# A minibinder on the helical face of GrpE

The binder covered a largely helical surface of GrpE, the nucleotide exchange factor for the chaperone DnaK. Isoleucine, leucine and phenylalanine side chains lay there among polar and charged ones, along two helices and the loop between them.

The GrpE sequence used: MNVIINQLFEIEKKALEQNFNGFERNLKRIYNELEEKGYKIINPLGTNYDERDSSIDANILNSNSKKITKVIKPTIYKTENNTLQLVQKAVVIVE

The starting minibinder, 84 residues long: SRVQRLARRALRAARRAAGSPQERSFAETVERAFENHVRSPEEALVFLVLAFALLRIFGAGLSPLSPEDQREIERLVREFESSN

Modelled complex:
Amino acid sequence: MNVIINQLFEIEKKALEQNFNGFERNLKRIYNELEEKGYKIINPLGTNYDERDSSIDANILNSNSKKITKVIKPTIYKTENNTLQLVQKAVVIVE
Amino acid sequence: SRVQRLARRALRAARRAAGSPQERSFAETVERAFENHVRSPEEALVFLVLAFALLRIFGAGLSPLSPEDQREIERLVREFESSN
């Protein structure tokens, strides 16, 4: 499922780039159904990188910055046996 | 799998139903992502829901598909979106 969530993430970015705004609401509905099935998907774009945050793998291009400017992959948690488990770290760029 | 074949037919129908070059290009992008990455019925179901959304947005609904496929898509999408 993680690979498919990553593909939905890329498709959403392409829809935004092509100004295909009518499609965004359908993608949000799909994300909401995945959350009801126990997936928690986080896009940290535009937030400050905290190096203590174990849910994010950062590629730091500017050591004087903490701003996450690009997100390659989202953070993914999955609920298993009533516990939330990190199944994918976000892959981000700080610059 | 049967869900994978259904998702493929639905995505192809969505691409053909696209009313503009931009819509067709987007549908083709979705179809390529499906073919390159989907390996299981559970994964295919996500793309089937996406194909259904595209068909609605493009104005075709399920009419391009056989009556059997229409019933199966409606069932699978309802099950996917059901809260219980």
């Amino acid at each position: 499922m993680n690979v498919i969530i990553n593909q939905l993430f890329e498709i959403e970015k392409k829809a935004l780039e092509q100004n295909f705004n009518g499609f965004e609401r359908n993608l949000k509905r799909i994300y909401n159904e995945l959350e009801e099935k126990g997936y928690k998907i986080i896009n940290p774009l535009g937030t400050n990188y905290d190096e203590r945050d174990s849910s994010i793998d950062a590629n730091i291009l500017n050591s004087n910055s903490k701003k996450i400017t690009k997100v390659i992959k989202p953070t993914i948690y999955k609920t298993e046996n009533n516990t939330l488990q990190l199944v994918q770290k976000a892959v981000v760029i700080v610059e | 799998s049967r869900v994978q074949r259904l998702a493929r037919r639905a995505l192809r129908a969505a691409r053909r139903a696209a009313g503009s070059p931009q819509e067709r290009s987007f549908a083709e992008t979705v179809e390529r992502a499906f073919e390159n990455h989907v390996r299981s019925p559970e994964e295919a179901l996500v793309f089937l829901v996406l194909a259904f959304a595209l068909l609605r947005i493009f104005g075709a609904g399920l009419s391009p598909l056989s009556p059997e496929d229409q019933r199966e898509i409606e069932r699978l999408v309802r099950e996917f979106e059901s809260s219980n």

All structures and outcomes were computed rather than measured, so every effect on binding is a prediction. Each variant was built from the working design, the best up to that point, and compared with it. Substituted residues always belong to the binder.

## Around GrpE's first helix

The first variant put asparagine in place of Val38, a loop residue that grazed GrpE's Ile4. It underperformed in silico and was set aside. No reliable bound arrangement emerged, so contacts could not explain the loss.

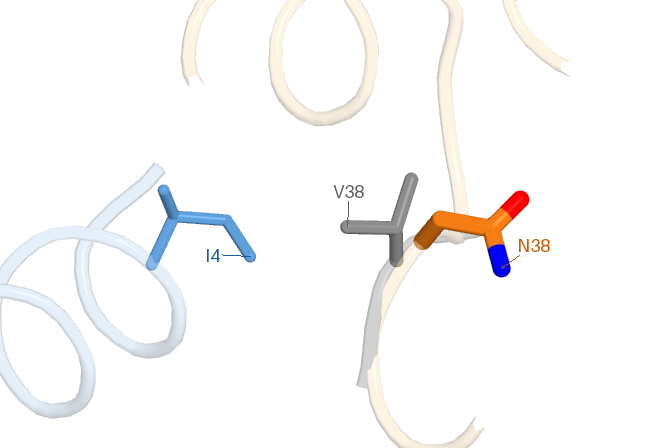
Asparagine in place of Val38 near GrpE's Ile4, overlaid on the earlier design's pose, with the old side chain gray, the new one orange and target residues blue. The close-ups each come from a single predicted structure, whose polar contacts are dashed; the description keeps to bonds found in a majority of the models.

Isoleucine went in place of Val46, which sat in binder helix 3 against GrpE's Met1, Ile4 and Leu8. The predicted gain was large, and this became the working design. Ile46 met the target's Leu8 and Ile30, while the binder's Ala53 reached GrpE's Phe23 and its Thr29 hydrogen-bonded to GrpE's Lys14. Isoleucine's shape probably fitted better between the two target helices.

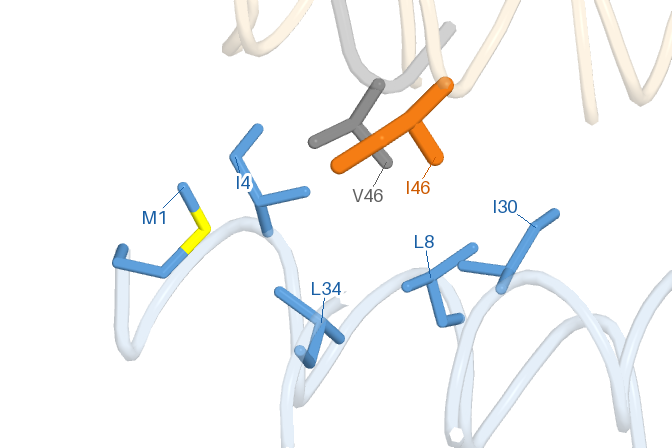
Isoleucine in place of Val46, with GrpE's Met1, Ile4, Leu8, Ile30 and Leu34.

## Around the two phenylalanines

Glutamine in place of Glu23 removed a charge from helix 2, where the glutamate brushed GrpE's Phe20. Predicted binding was essentially unchanged, and Glu23 stayed. Glutamine made the same glancing contact, suggesting that the charge mattered little.

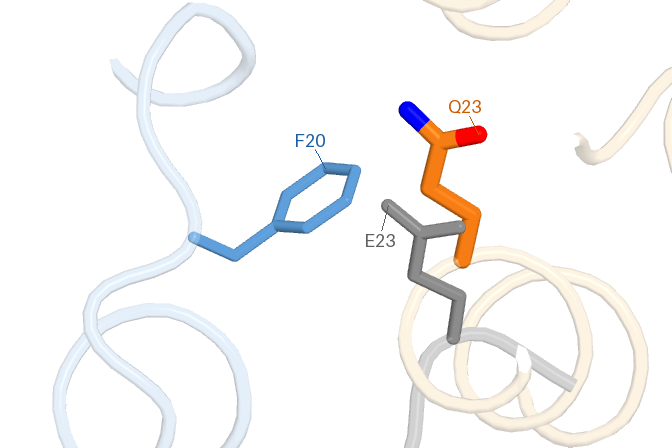
Glutamine in place of Glu23, beside GrpE's Phe20.

The next variant combined leucine in place of Phe26, in helix 2, with arginine in place of Ser83, in helix 4. The phenylalanine had covered GrpE's Ile11, Lys14, Ala15, Phe20 and Phe23, and the serine had hydrogen-bonded to its Glu33. The pair outperformed the working design in silico, and both were carried forward. Leu26 rested on the target's Lys14 and Phe20, and Arg83 formed a salt bridge with its Glu33, although the binder's Thr29 lost its hydrogen bond. Either an easier fit or the charge pair could have helped.

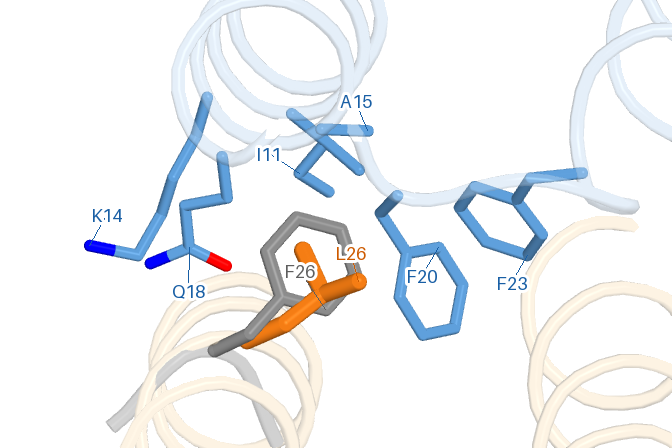
Leucine in place of Phe26, with GrpE's Ile11, Lys14, Ala15, Phe20 and Phe23.

Alanine in place of Ile57 shortened a helix 3 side chain that lay against GrpE's Phe20, Gly22 and Phe23. A predicted gain followed, and Ala57 joined the working design. Only the contact with the target's Phe20 remained. Isoleucine may have crowded the loop, or alanine may have suited the binder's helix better.

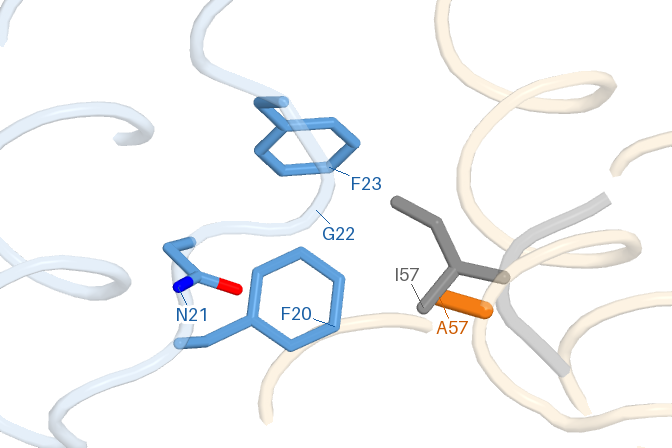
Alanine in place of Ile57, with GrpE's Phe20, Asn21, Gly22 and Phe23.

## The nonpolar strip and its charged borders

Alanine was also tried in place of Ile46, which spanned GrpE's Leu8 and Ile30. The result was a predicted loss, so isoleucine stayed. Ala46 touched only the target's Ile30, the binder's Phe47 shifted from GrpE's Ile4 to Leu8, and its Glu42 approached GrpE's like-charged Glu33. A lone methyl group may have fitted this space less snugly.

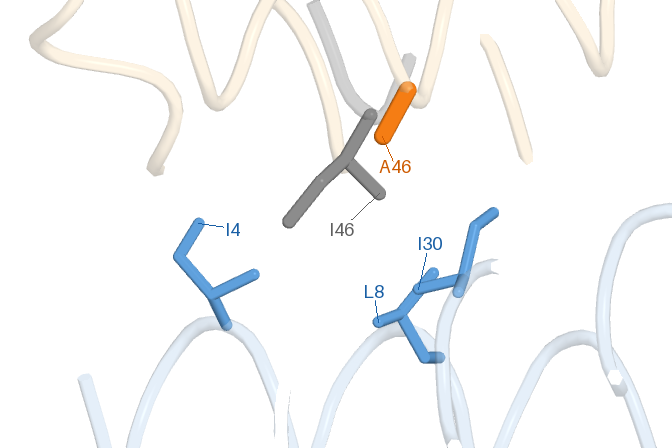
Alanine in place of Ile46, with GrpE's Ile4, Leu8 and Ile30.

Two helix 3 substitutions came together: aspartate in place of Glu42, which formed a salt bridge with GrpE's Lys37, and tyrosine in place of Phe58, which skimmed its Phe20. The variant performed about equally in silico and was not kept. Both interactions survived, as might be expected from such similar side chains, and the binder's Gln22 added a backbone hydrogen bond with GrpE's Gln18.

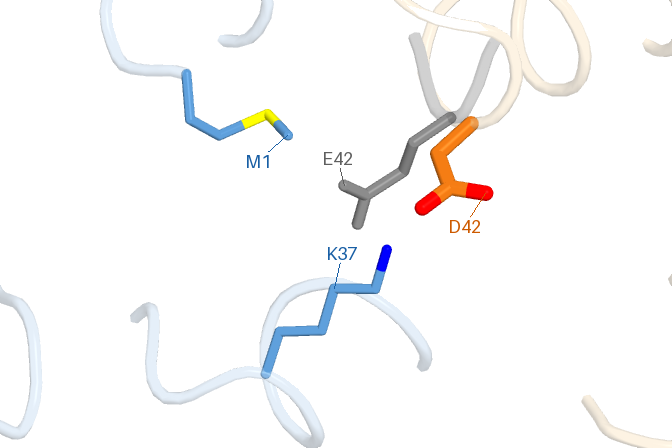
Aspartate in place of Glu42, with GrpE's Met1 and Lys37.

Aspartate in place of Thr29, in helix 2, was paired with leucine in place of Phe47, in helix 3. The threonine had leaned on GrpE's Lys14, and the phenylalanine on its Ile4 and Ile11. A large predicted loss ruled the pair out. Asp29 gained a salt bridge with the target's Lys14, but Leu47 only grazed its Leu8. Losing the ring's bulk or placing aspartate within a helix could each have been costly, and neither was tested alone.

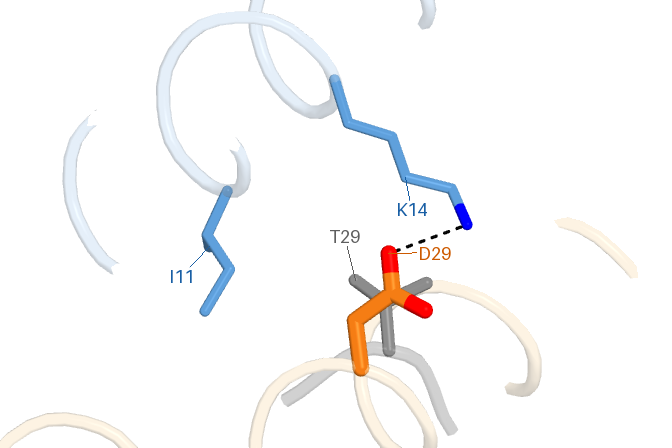
Aspartate in place of Thr29, with GrpE's Ile11 and Lys14.

Another variant carried leucine in place of Glu43, which touched GrpE's Ile4 from helix 3, and glutamine in place of Glu81, which formed a salt bridge with its Arg29 from helix 4. Predicted binding held level, and neither was adopted. Leu43 covered the target's Met1 and Ile4, while Gln81 touched its Arg29 without the bridge. The binder's Ile46 lost GrpE's Leu8, and its Phe47 lost GrpE's Ile4 and Ile11. Gains and losses may have cancelled.

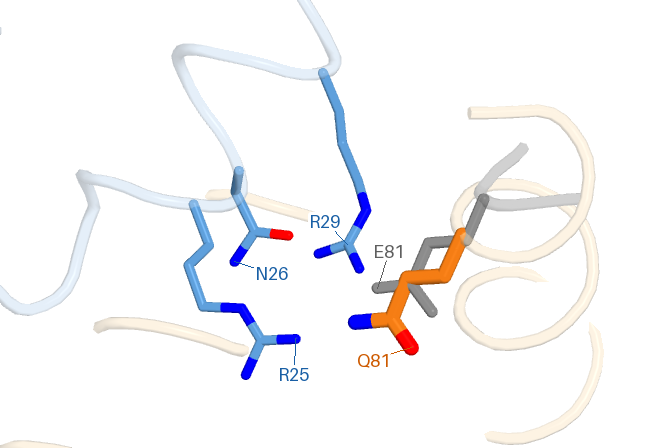
Glutamine in place of Glu81, with GrpE's Arg25, Asn26 and Arg29.

## The faces of binder helices 2 and 3

Phenylalanine went back in place of Leu26, which by then contacted GrpE's Lys14, Ala15, Phe20 and Phe23. This variant underperformed by a wide margin in silico, and leucine stayed. The ring touched the same residues, and the binder's Thr29 regained its hydrogen bond, but its Phe47 lost GrpE's Ile11. This single substitution isolated a preference for leucine, perhaps because the rigid ring fitted less comfortably.

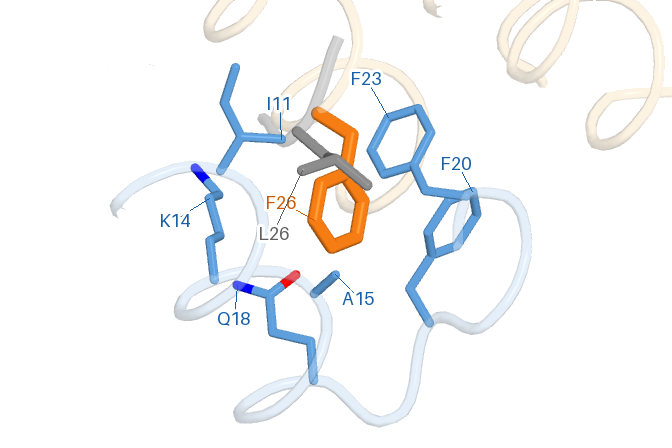
Phenylalanine in place of Leu26, with GrpE's Ile11, Lys14, Ala15, Phe20 and Phe23.

Proline in place of Ile46 came with asparagine in place of Phe58. The isoleucine had bridged GrpE's Leu8 and Ile30, and the phenylalanine had brushed its Phe20. Predicted binding hardly moved, and neither was kept. Pro46 touched only the target's Ile30, Asn58 made no lasting contact, and the binder's Leu50 took over GrpE's Ile11 from Phe47. The contacts did not explain why this pair was tolerated when alanine, which likewise lost the target's Leu8, was not.

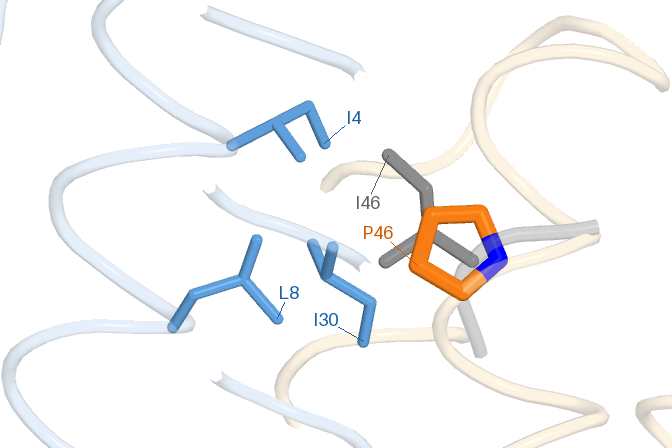
Proline in place of Ile46, with GrpE's Ile4, Leu8 and Ile30.

Phenylalanine in place of Leu26, which lay on GrpE's Lys14, Ala15, Phe20 and Phe23, was then combined with proline in place of His37, which touched GrpE's Val3 from helix 2 and hydrogen-bonded to its Gln7. The predicted loss was large, and both were dropped. The complex could not be modelled with confidence, leaving the new contacts unknown. Proline can disrupt a helix, but the phenylalanine alone had already been costly, so proline's share was unclear.

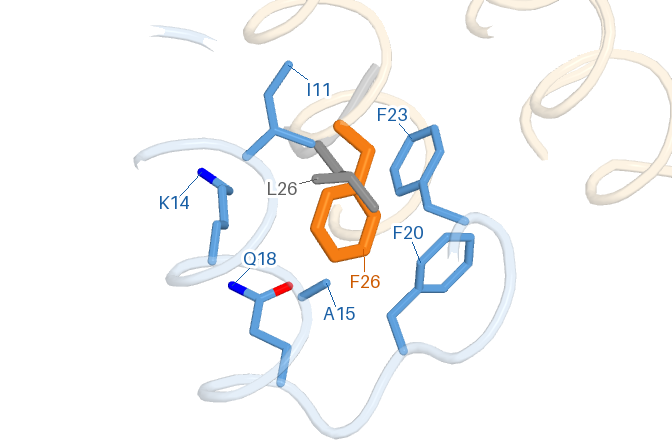
Phenylalanine in place of Leu26 in the paired variant, with GrpE's Ile11, Lys14, Ala15, Phe20 and Phe23.

Leucine in place of Ala33 enlarged a helix 2 side chain resting on GrpE's Gln7. It underperformed heavily in silico, so alanine stayed. Leu33 additionally reached the target's Glu10 and Ile11, but the binder's Ile46, Leu50 and Phe80 lost GrpE's Leu8, Ile30 and Glu33, respectively. The added bulk probably wedged the surfaces apart.

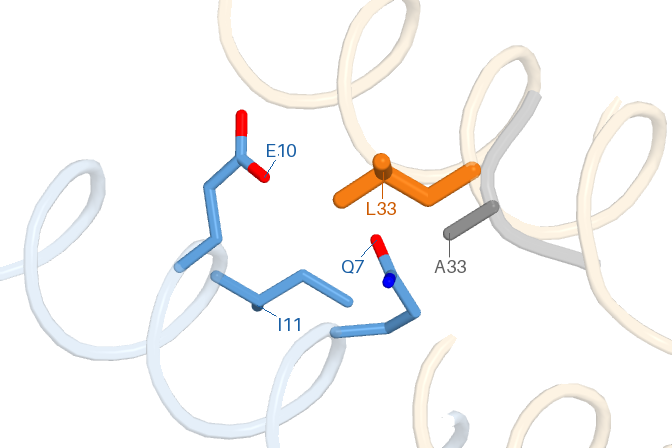
Leucine in place of Ala33, with GrpE's Gln7, Glu10 and Ile11.

## Along GrpE's second helix

Threonine went in place of Leu50, which lay mid-helix 3 against GrpE's Phe23 and Ile30. A large predicted loss kept leucine in the working design. Thr50 held the target's Phe23 but not its Ile30, and the binder's Phe47 lost GrpE's Ile11. A shorter, polar side chain probably suited this oily patch poorly.

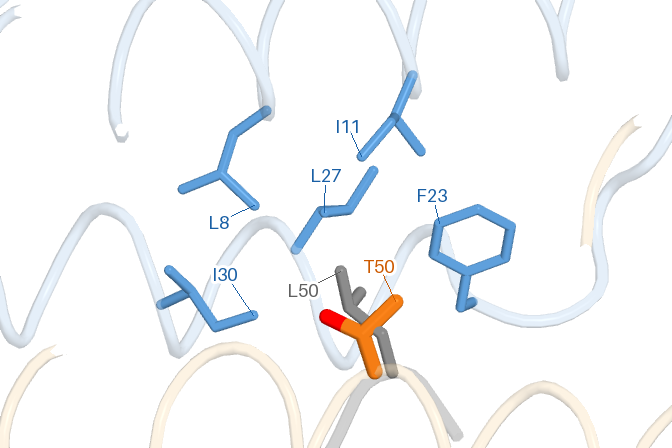
Threonine in place of Leu50, with GrpE's Leu8, Ile11, Phe23, Leu27 and Ile30.

One helical turn along, methionine went in place of Leu54, which touched GrpE's Phe20 and Phe23. No clear predicted change resulted, and leucine was retained. Met54 kept only the target's Phe23, while the binder's Glu81 gained a salt bridge with GrpE's Arg25. A similarly sized nonpolar side chain apparently sufficed.

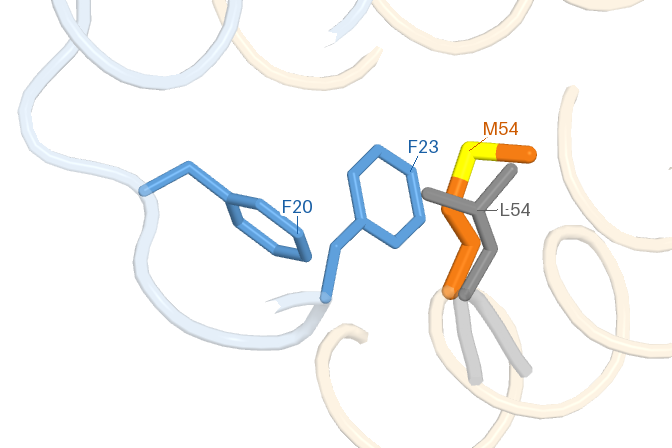
Methionine in place of Leu54, with GrpE's Phe20 and Phe23.

Leucine in place of Val49 lengthened a helix 3 side chain beside GrpE's Asn26. It roughly matched the working design in silico and was not adopted. Leu49 made a backbone hydrogen bond with the target's Asn26 and reached its Ile30, which the binder's Leu50 released. One contact may simply have replaced another.

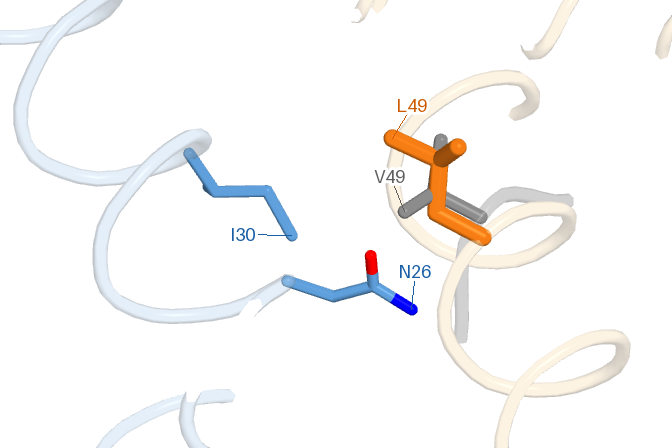
Leucine in place of Val49, with GrpE's Asn26 and Ile30.

## The whole interface

The best design carried Leu26, Ile46, Ala57 and Arg83. It far outperformed the start in silico, with a confidently modelled interface.

Its sequence: SRVQRLARRALRAARRAAGSPQERSLAETVERAFENHVRSPEEALIFLVLAFALLRAFGAGLSPLSPEDQREIERLVREFESRN

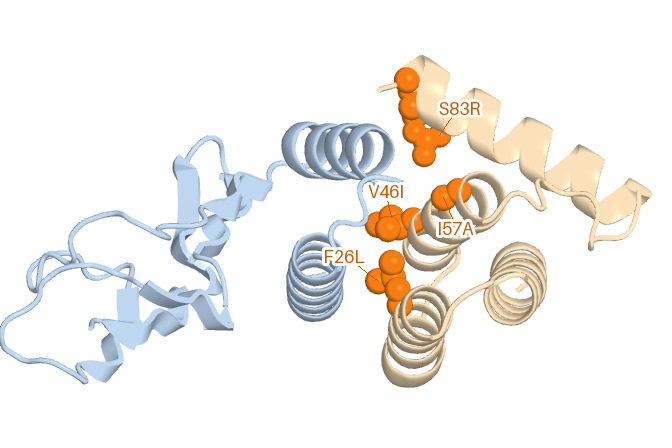
The final complex, with GrpE pale blue, the binder pale orange and side chains differing from the start as orange spheres.

The predictions favored well-fitted nonpolar side chains over GrpE's Leu8, Ile11, Phe20, Phe23 and Ile30. On the binder, that meant leucine rather than phenylalanine at 26, isoleucine rather than valine or alanine at 46, leucine at 50, and small alanines at 33 and 57. Support for the binder's Phe47, and for its Arg83 opposite GrpE's Glu33, came only from paired substitutions, while binder positions 23, 49 and 54 tolerated conservative changes.

The predictions disfavored added bulk at binder positions 26, 33 and 57, threonine at 50 and asparagine at 38. An extra contact or salt bridge did not by itself ensure a predicted gain, especially when nonpolar packing elsewhere gave way.